# Reading a minibinder's interface with a DinB-like protein

The target, a DinB-like domain-containing protein from Bacteroidota (possibly just one domain of it): MEENWSILAHNRAIYSHFLNHFTLEQLNTVPKGFNNNIIWNVAHALVTQQLIMYGMSGVTPLVPKEWIDAYKKGTKPEGDVTHEHVDQIDKALFSSLDQLKDDLGSNLFKNFQLYTTSSKMELKSIETAFPFILFHDGIHIGSVLSLAKLV

The starting design, a 67-residue minibinder: SLPFFSDEEKLELFPLYYRAAAPMMSPEQRREYEQFLDKVRAVLASGDPEAMAALDREVERLEEKLF

Modelled complex:
């Protein structure tokens, strides 16, 4: 659990670096052949972690419902986001990470419902969901690495 | 926050993601992720924009198939 949290912290620093290394225009750019942009991938990774860990435990996610609706699986950018929104995402990357450390030390996730992935993998607990979230981060970091080369 | 990472350093994190998730994966799922990692390395080395867009399609496919 501590090791997985430390890996997640690494991922959040990588995402924050991308948000702070590019202009607002670059973060909003959907390059030819892509269906999304840098800000979408970062926000999507954040929202997905929140939905799986908090949502599947019957606990209110730490991000606004508006972000969940905008960035959950199956969405794509529907217009440019503001600098203020990017800043809010960036702050949430770390505030949610810090709160998760405390929440993992509690019984908050004890009622984690069985989550069955599209591949029929059964995530039965927060302990099995956590590695899956890190794997999910990895594929979206791969996408952001490509995006970063083209914007 | 953590220090900035080069592309090579970011790629060094990919085995950690795989190692964390691999015990819960079928052999087919493990092969899918290994192929994805190889594609990321090849795409970043080539710098080809069409290959980068194809990698983004692969991310969408993996999201749909595995998550």
């Amino acid at each position: 659990m501590e090791e997985n949290w430390s890996i997640l912290a690494h991922n959040r620093a990588i995402y924050s670096h991308f948000l702070n290394h590019f202009t607002l225009e670059q973060l909003n750019t959907v390059p030819k052949g892509f269906n999304n942009n840098i800000i979408w991938n970062v926000a999507h990774a954040l929202v997905t972690q929140q939905l799986i860990m908090y949502g599947m435990s019957g606990v209110t996610p730490l991000v606004p419902k508006e972000w969940i609706d905008a960035y959950k699986k199956g969405t794509k950018p529907e217009g440019d986001v503001t600098h203020e929104h990017v800043d809010q995402i960036d702050k949430a990357l770390f505030s949610s990470l810090d709160q998760l450390k405390d929440d993992l030390g509690s019984n908050l996730f004890k009622n984690f419902q069985l989550y069955t992935t599209s591949s029929k993998m059964e995530l039965k607990s927060i302990e099995t969901a956590f590695p899956f979230i890190l794997f999910h981060d990895g594929i979206h970091i791969g996408s952001v690495l490509s995006l970063a080369k083209l914007v | 926050s953590l220090p900035f990472f080069s592309d090579e350093e970011k790629l060094e994190l990919f085995p950690l993601y795989y190692r964390a998730a691999a015990p819960m994966m079928s052999p087919e799922q493990r092969r899918e992720y290994e192929q994805f990692l190889d594609k990321v390395r090849a795409v970043l080395a080539s710098g080809d924009p069409e290959a980068m867009a194809a990698l983004d399609r692969e991310v969408e496919r993996l999201e749909e198939k595995l998550f």

The site is mostly helical. The binder's three helices cover a target helix running from about Pro131 to Leu150, and reach the neighbouring target residues Ile14, Phe34 and Ser119.

All structures and binding changes here come from computation, with nothing measured in the lab. Each round makes swaps in the parent, the best binder so far.

## Along the third helix

Round 1 makes M52P/A53E. The binder's Met52 rests on target Ser146, Lys149 and Leu150, and its Ala53 on target Gly33 and Phe34. Is binding diminished?

Prediction: No, it is greatly enhanced, and this becomes the parent. Pro52 keeps Ser146 and Leu150 and adds a backbone hydrogen bond to Ser146, while Glu53 stays against Phe34. Elsewhere, binder Phe14, Phe36 and Val43 gain contacts. Proline and glutamate both suit the start of a helix and may help seat it, though their contributions can't be separated.

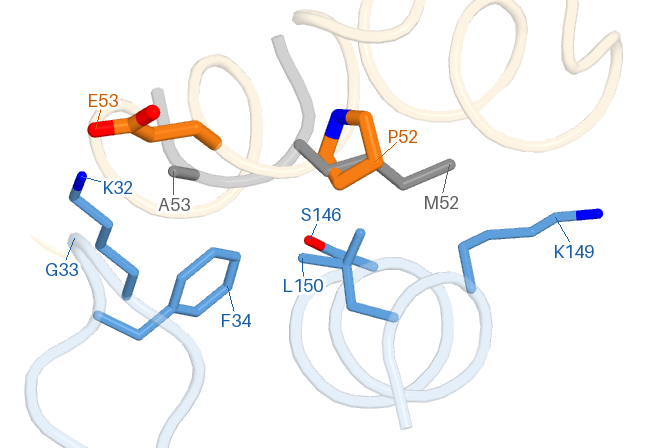
M52P/A53E near target Phe34, Ser146 and Leu150, with old side chains gray, new ones orange and target residues blue. Throughout, dashed lines are the polar contacts of just the one model drawn; the text follows the consensus of the predictions, so the two can differ.

Round 2 tries F67P. The binder's terminal Phe67 lies against target Phe132, Phe135, His136 and Ile139, and its backbone hydrogen-bonds to Tyr115. Does the swap compromise binding?

Prediction: No, it roughly matches the parent, which stays. Pro67 touches target Leu114, Thr116 and Phe132. New backbone hydrogen bonds from nearby binder residues to target Lys73 and Ser119 may offset the missing aromatic ring.

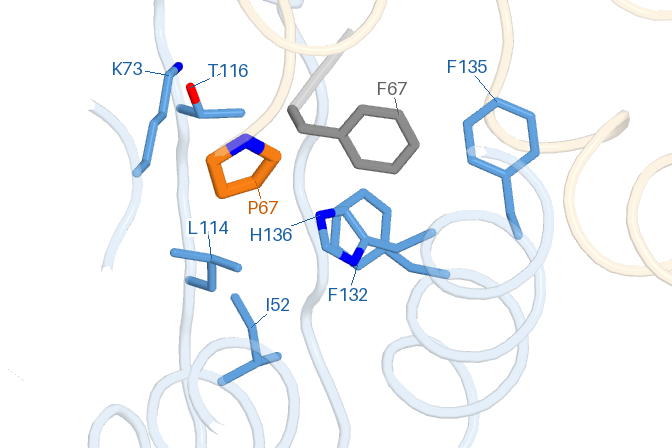
F67P with target Lys73, Leu114, Thr116 and Phe132.

## Across the target's long helix

Round 3 combines F14Y/L16I/F36L/K65Y. Binder Phe14 covers target Gly138, Gly142 and Leu145, and binder Phe36 covers Ile139 and Gly142. The binder's Lys65 shares a backbone hydrogen bond with target Ser119, and its Leu16 has no consistent partner. Is this an upgrade?

Prediction: No, a steep downgrade, with no reliable bound arrangement. Glycines leave flat patches on a helix that suit aromatic rings, so altering both phenylalanines may spoil the fit. No single swap can be blamed.

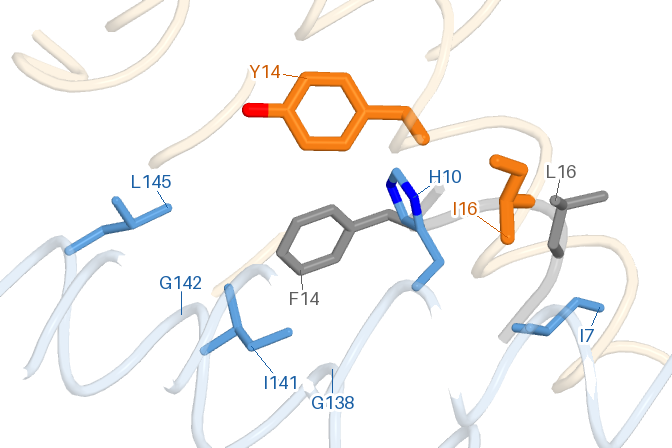
The F14Y/L16I part of the variant, with target Gly138, Gly142 and Leu145.

Round 4 makes A21K, where the binder's small Ala21 sits against target Phe135. Is binding diminished in this variant?

Prediction: Yes, severely. Lys21 only grazes target Pro131, and binder Tyr17 loses its hydrogen bond to target Asn11. A long, charged side chain probably can't fit this close nonpolar contact and displaces the first helix.

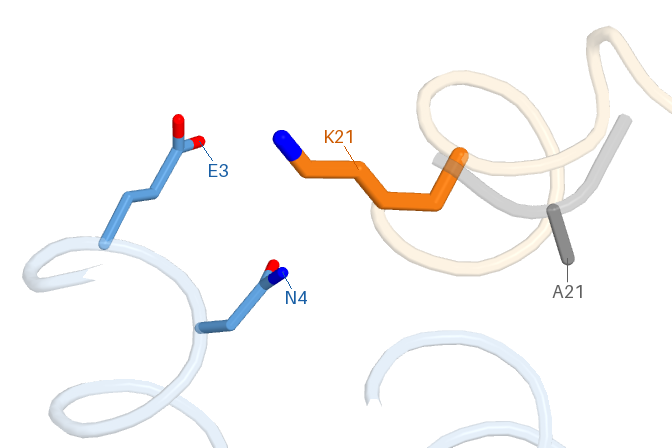
A21K with target Glu3 and Asn4, the old binder laid onto the new pose.

Round 5 tests V59F. Binder Val59 nestles against target Ile139 and Ser143. Does phenylalanine compromise binding relative to the parent?

Prediction: Yes, heavily. The binder no longer finds a convincing placement. The ring is likely too big for the space between the helices.

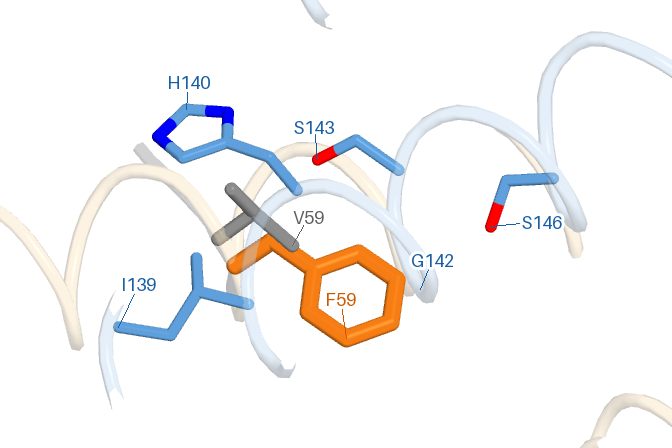
V59F with target Ile139, His140 and Ser143.

Round 6 makes L62Y at a binder leucine that only brushes target Ile139. Is it an upgrade?

Prediction: No, more of a sidegrade, so the parent stays. Tyr62 packs against target Phe135 and Ile139, but binder Tyr33 loses Ile139 and binder Phe36 loses Gly142. There seems to be room for a ring, at its neighbours' expense.

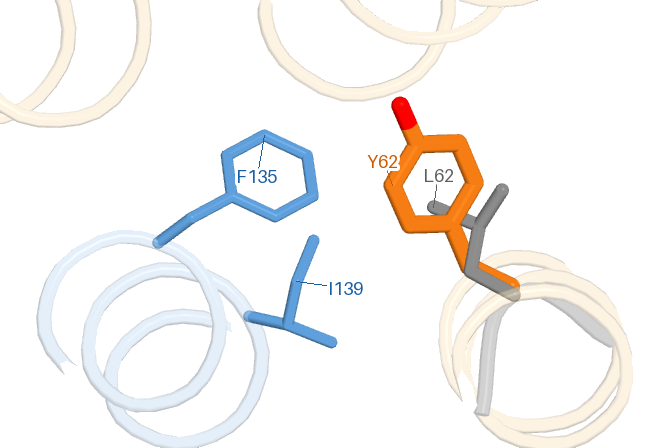
L62Y with target Phe135 and Ile139.

Round 7 tries F36M, replacing the binder ring that spans target Ile139 and Gly142. Is binding diminished?

Prediction: Yes, sharply. Met36 keeps Ile139 but loses Gly142. That contact also disappeared in round 6 without such a cost, so it can't be the whole explanation. The rigid ring may also brace the binder's own helices.

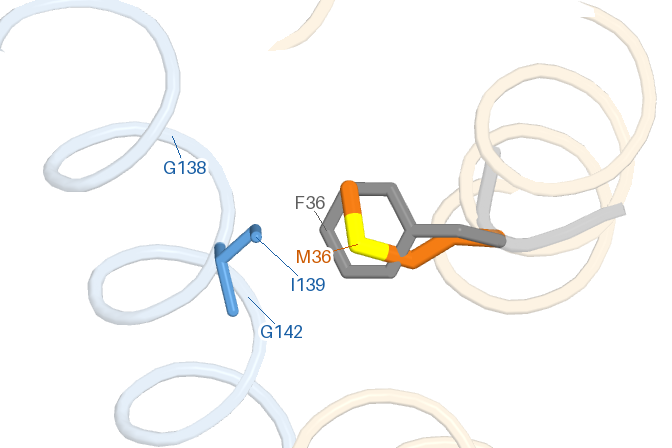
F36M with target Gly138, Ile139 and Gly142.

Round 8 pairs L62D/K65E. Binder Leu62 lightly touches target Ile139, and binder Lys65 bonds to target Ser119 backbone to backbone. Do these swaps compromise binding?

Prediction: Yes, badly, leaving no dependable complex. Aspartate is a poor helix former and would put a charge beside a greasy surface, though the charge reversal at 65 could also matter.

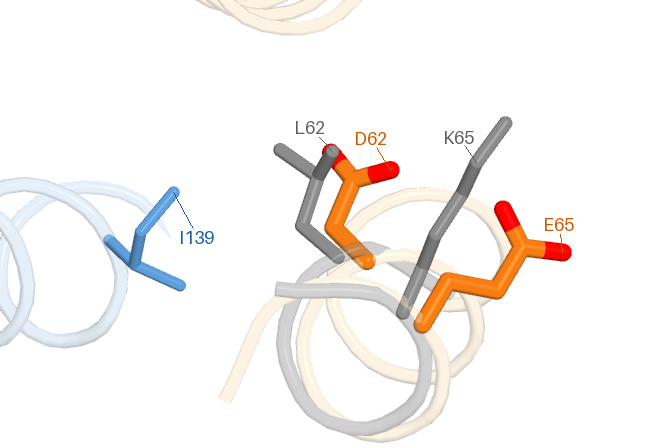
L62D/K65E with target Ile139.

Round 9 makes F36A, cutting the binder's ring over target Ile139 and Gly142 down to a methyl group. Is that an upgrade?

Prediction: No, a major downgrade, with no settled binding position. Alanine probably leaves a hole. Together with the methionine result, this suggests the position needs both bulk and a flat shape.

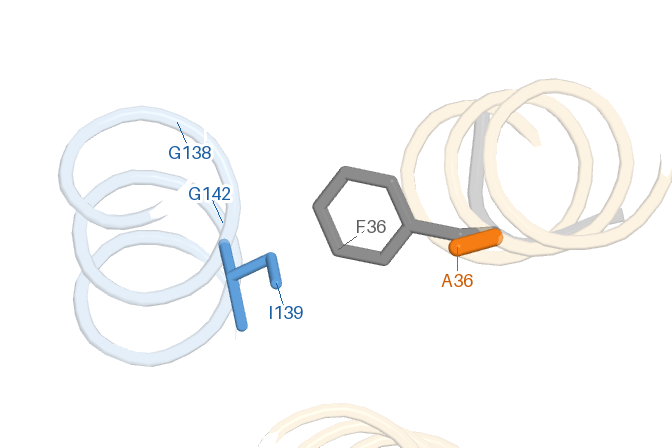
F36A with target Gly138, Ile139 and Gly142.

## Beside the target's strands

Round 10 tests Q29L. In the parent, binder Gln29 makes only glancing contact with target Ser119. Is binding diminished?

Prediction: No, it is enhanced, and Q29L is carried forward. Leu29 packs against target Met121, binder Met24 reaches target Leu123, and binder Lys65 gains backbone hydrogen bonds to target Ser118 and Ser119. Trading an underused polar group for leucine plausibly extends the hydrophobic interface onto the strand.

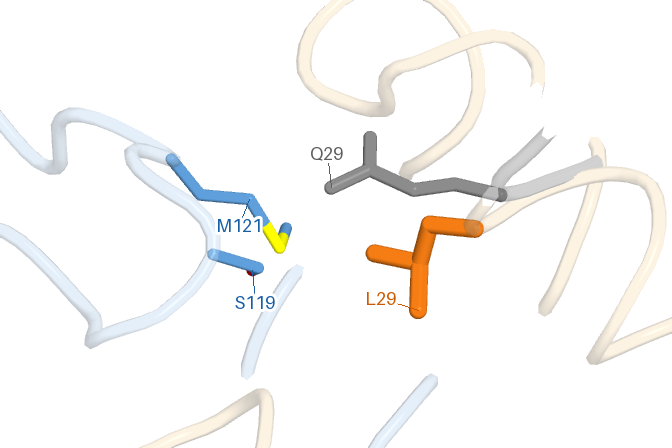
Q29L with target Ser119 and Met121.

## The binder's loops and helix faces

Round 11 makes L2P near the binder's N-terminus, where Leu2 has no lasting target contact in the parent. Does it compromise binding?

Prediction: No, it about matches the parent, which is kept. Pro2 finds no steady partner either, as might be expected of a loose tail.

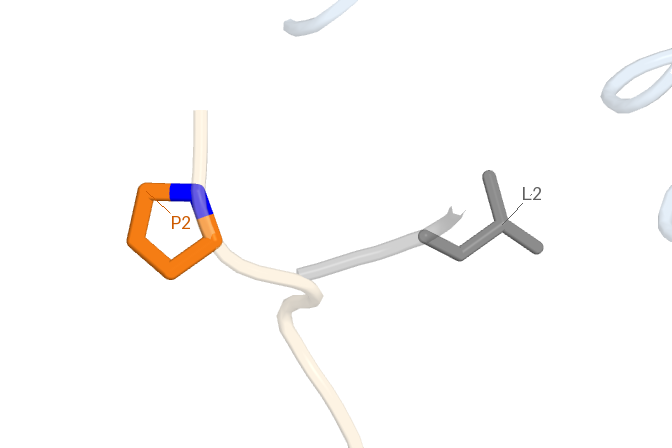
L2P, the old binder laid onto the new pose, with no target residue close enough to draw.

Round 12 combines L2G/S46P. Binder Leu2 has no regular partner, while binder Ser46 hydrogen-bonds to target Lys149. Is the pair an upgrade?

Prediction: No, a sidegrade that leaves the parent in place. Gly2 skims target His21, and Pro46 gives up the hydrogen bond. That bond at the rim may be worth little, since water can replace it.

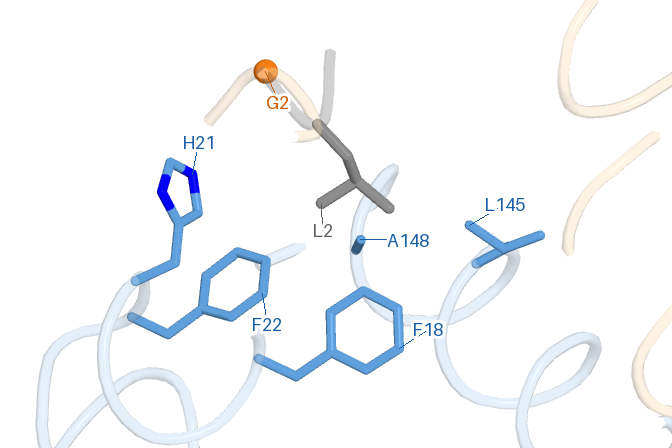
L2G with target Phe18, His21 and Phe22.

Round 13 makes L2D/L44Y/V59D/L66K. Besides the unengaged Leu2, this replaces binder Leu44 on target Leu145, binder Val59 on Ile139 and Ser143, and binder Leu66 on Phe132, Phe135 and Ile139. Is binding diminished?

Prediction: Yes, drastically, and no credible complex emerges. Burying charges at 59 and 66 is a likely cause, though neither is tested alone.

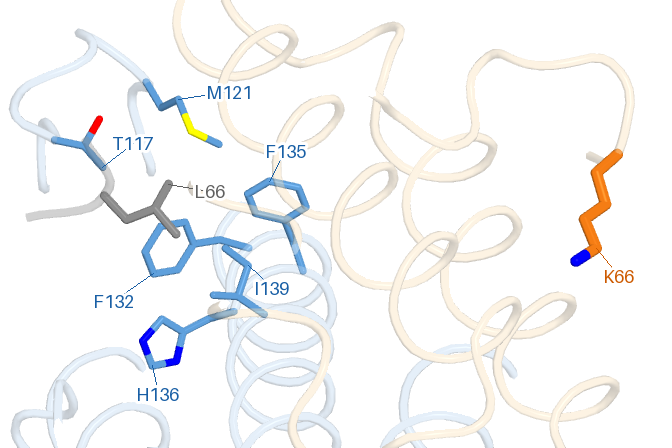
L66K with target Phe132, Phe135 and Ile139, the variant laid onto the earlier design's pose.

Round 14 tries V43Q/L44W/P52Q/E63W. Binder Val43, Leu44 and Pro52 cover the target helix from Leu145 to Leu150, and binder Glu63 hydrogen-bonds to target His44, His136 and His140. Does this set compromise binding?

Prediction: Yes, profoundly, with no trustworthy docked structure. Tryptophan can't reproduce a carboxylate's bonds to the histidines and may crowd them, but the other swaps could share the blame.

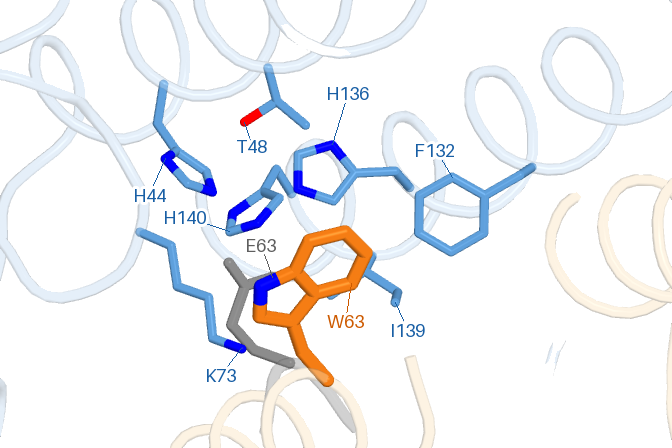
E63W with target His44, His136 and His140.

Round 15 makes F5I, where binder Phe5 leans on target Ile14. Is it an upgrade?

Prediction: No, another sidegrade, and the parent is unchanged. Ile5 touches the same residue, suggesting that this contact needs no aromatic ring.

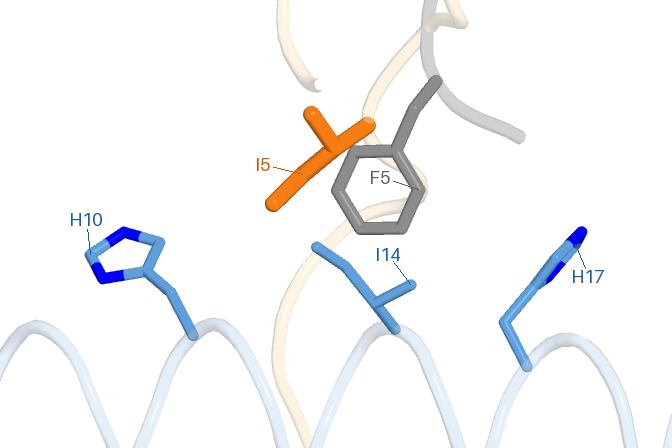
F5I with target His10, Ile14 and His17.

Round 16 combines F5M/K10L/A21V/L66I. The binder's Phe5, Lys10 and Ala21 meet target Ile14, Leu145 and Phe135 respectively, and its Leu66 meets target Phe132, Phe135 and Ile139. Is binding diminished?

Prediction: No, it is enhanced, and all these swaps are kept. Met5 adds target His10, while Leu10 and Val21 retain their positions' partners. Ile66 trades target Ile139 for Met121 and His136. Better nonpolar packing is a reasonable explanation, but the credit belongs to the group.

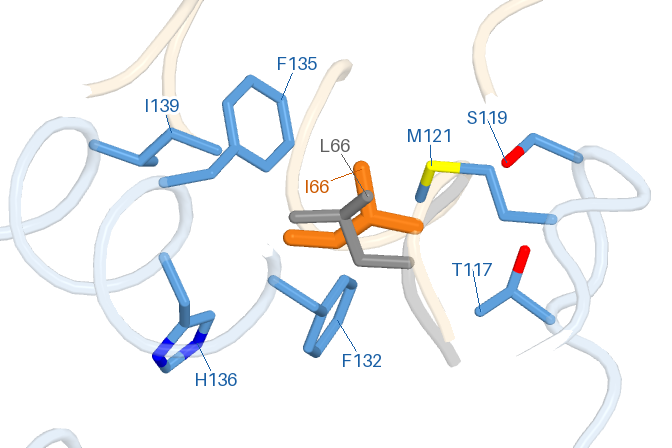
L66I with target Met121, Phe132, Phe135 and His136.

## What this target wants

The best design comes from round 16 and carries F5M/K10L/A21V/Q29L/M52P/A53E/L66I. It is predicted to bind far better than the start.

Its sequence: SLPFMSDEELLELFPLYYRAVAPMMSPELRREYEQFLDKVRAVLASGDPEAPEALDREVERLEEKIF

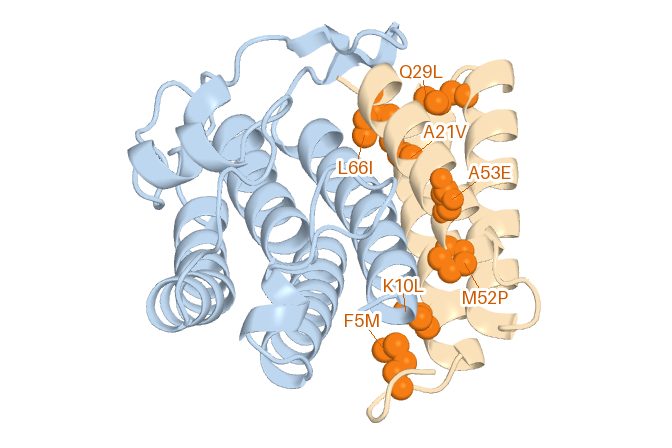
The final complex, target pale blue and binder pale orange, with side chains that differ from the start as orange spheres.

The predictions favor a closely fitted hydrophobic face over target Phe135, Ile139, Gly142 and Leu145. On the binder, that means phenylalanine at 36, a compact nonpolar residue at 21 and valine at 59. They also favor leucine at 29 against target Met121 and the Pro52/Glu53 pair, with Met5, Leu10, Val21 and Ile66 supported as a set.

The modelled complex also retains binder Glu63 at the target's histidine cluster, binder Tyr17 at target Asn11 and binder Phe14 over target Gly138. These look worth preserving, though none is tested alone. Binder positions 2, 5 and 67 appear more forgiving, and 62 accepts tyrosine.

The predictions argue against replacing the binder's ring at 36 with methionine or alanine, forcing a ring into 59, or placing lysine at 21. With less certainty, they also discourage charges at 59, 62 and 66, where the binder meets the target's greasy surface.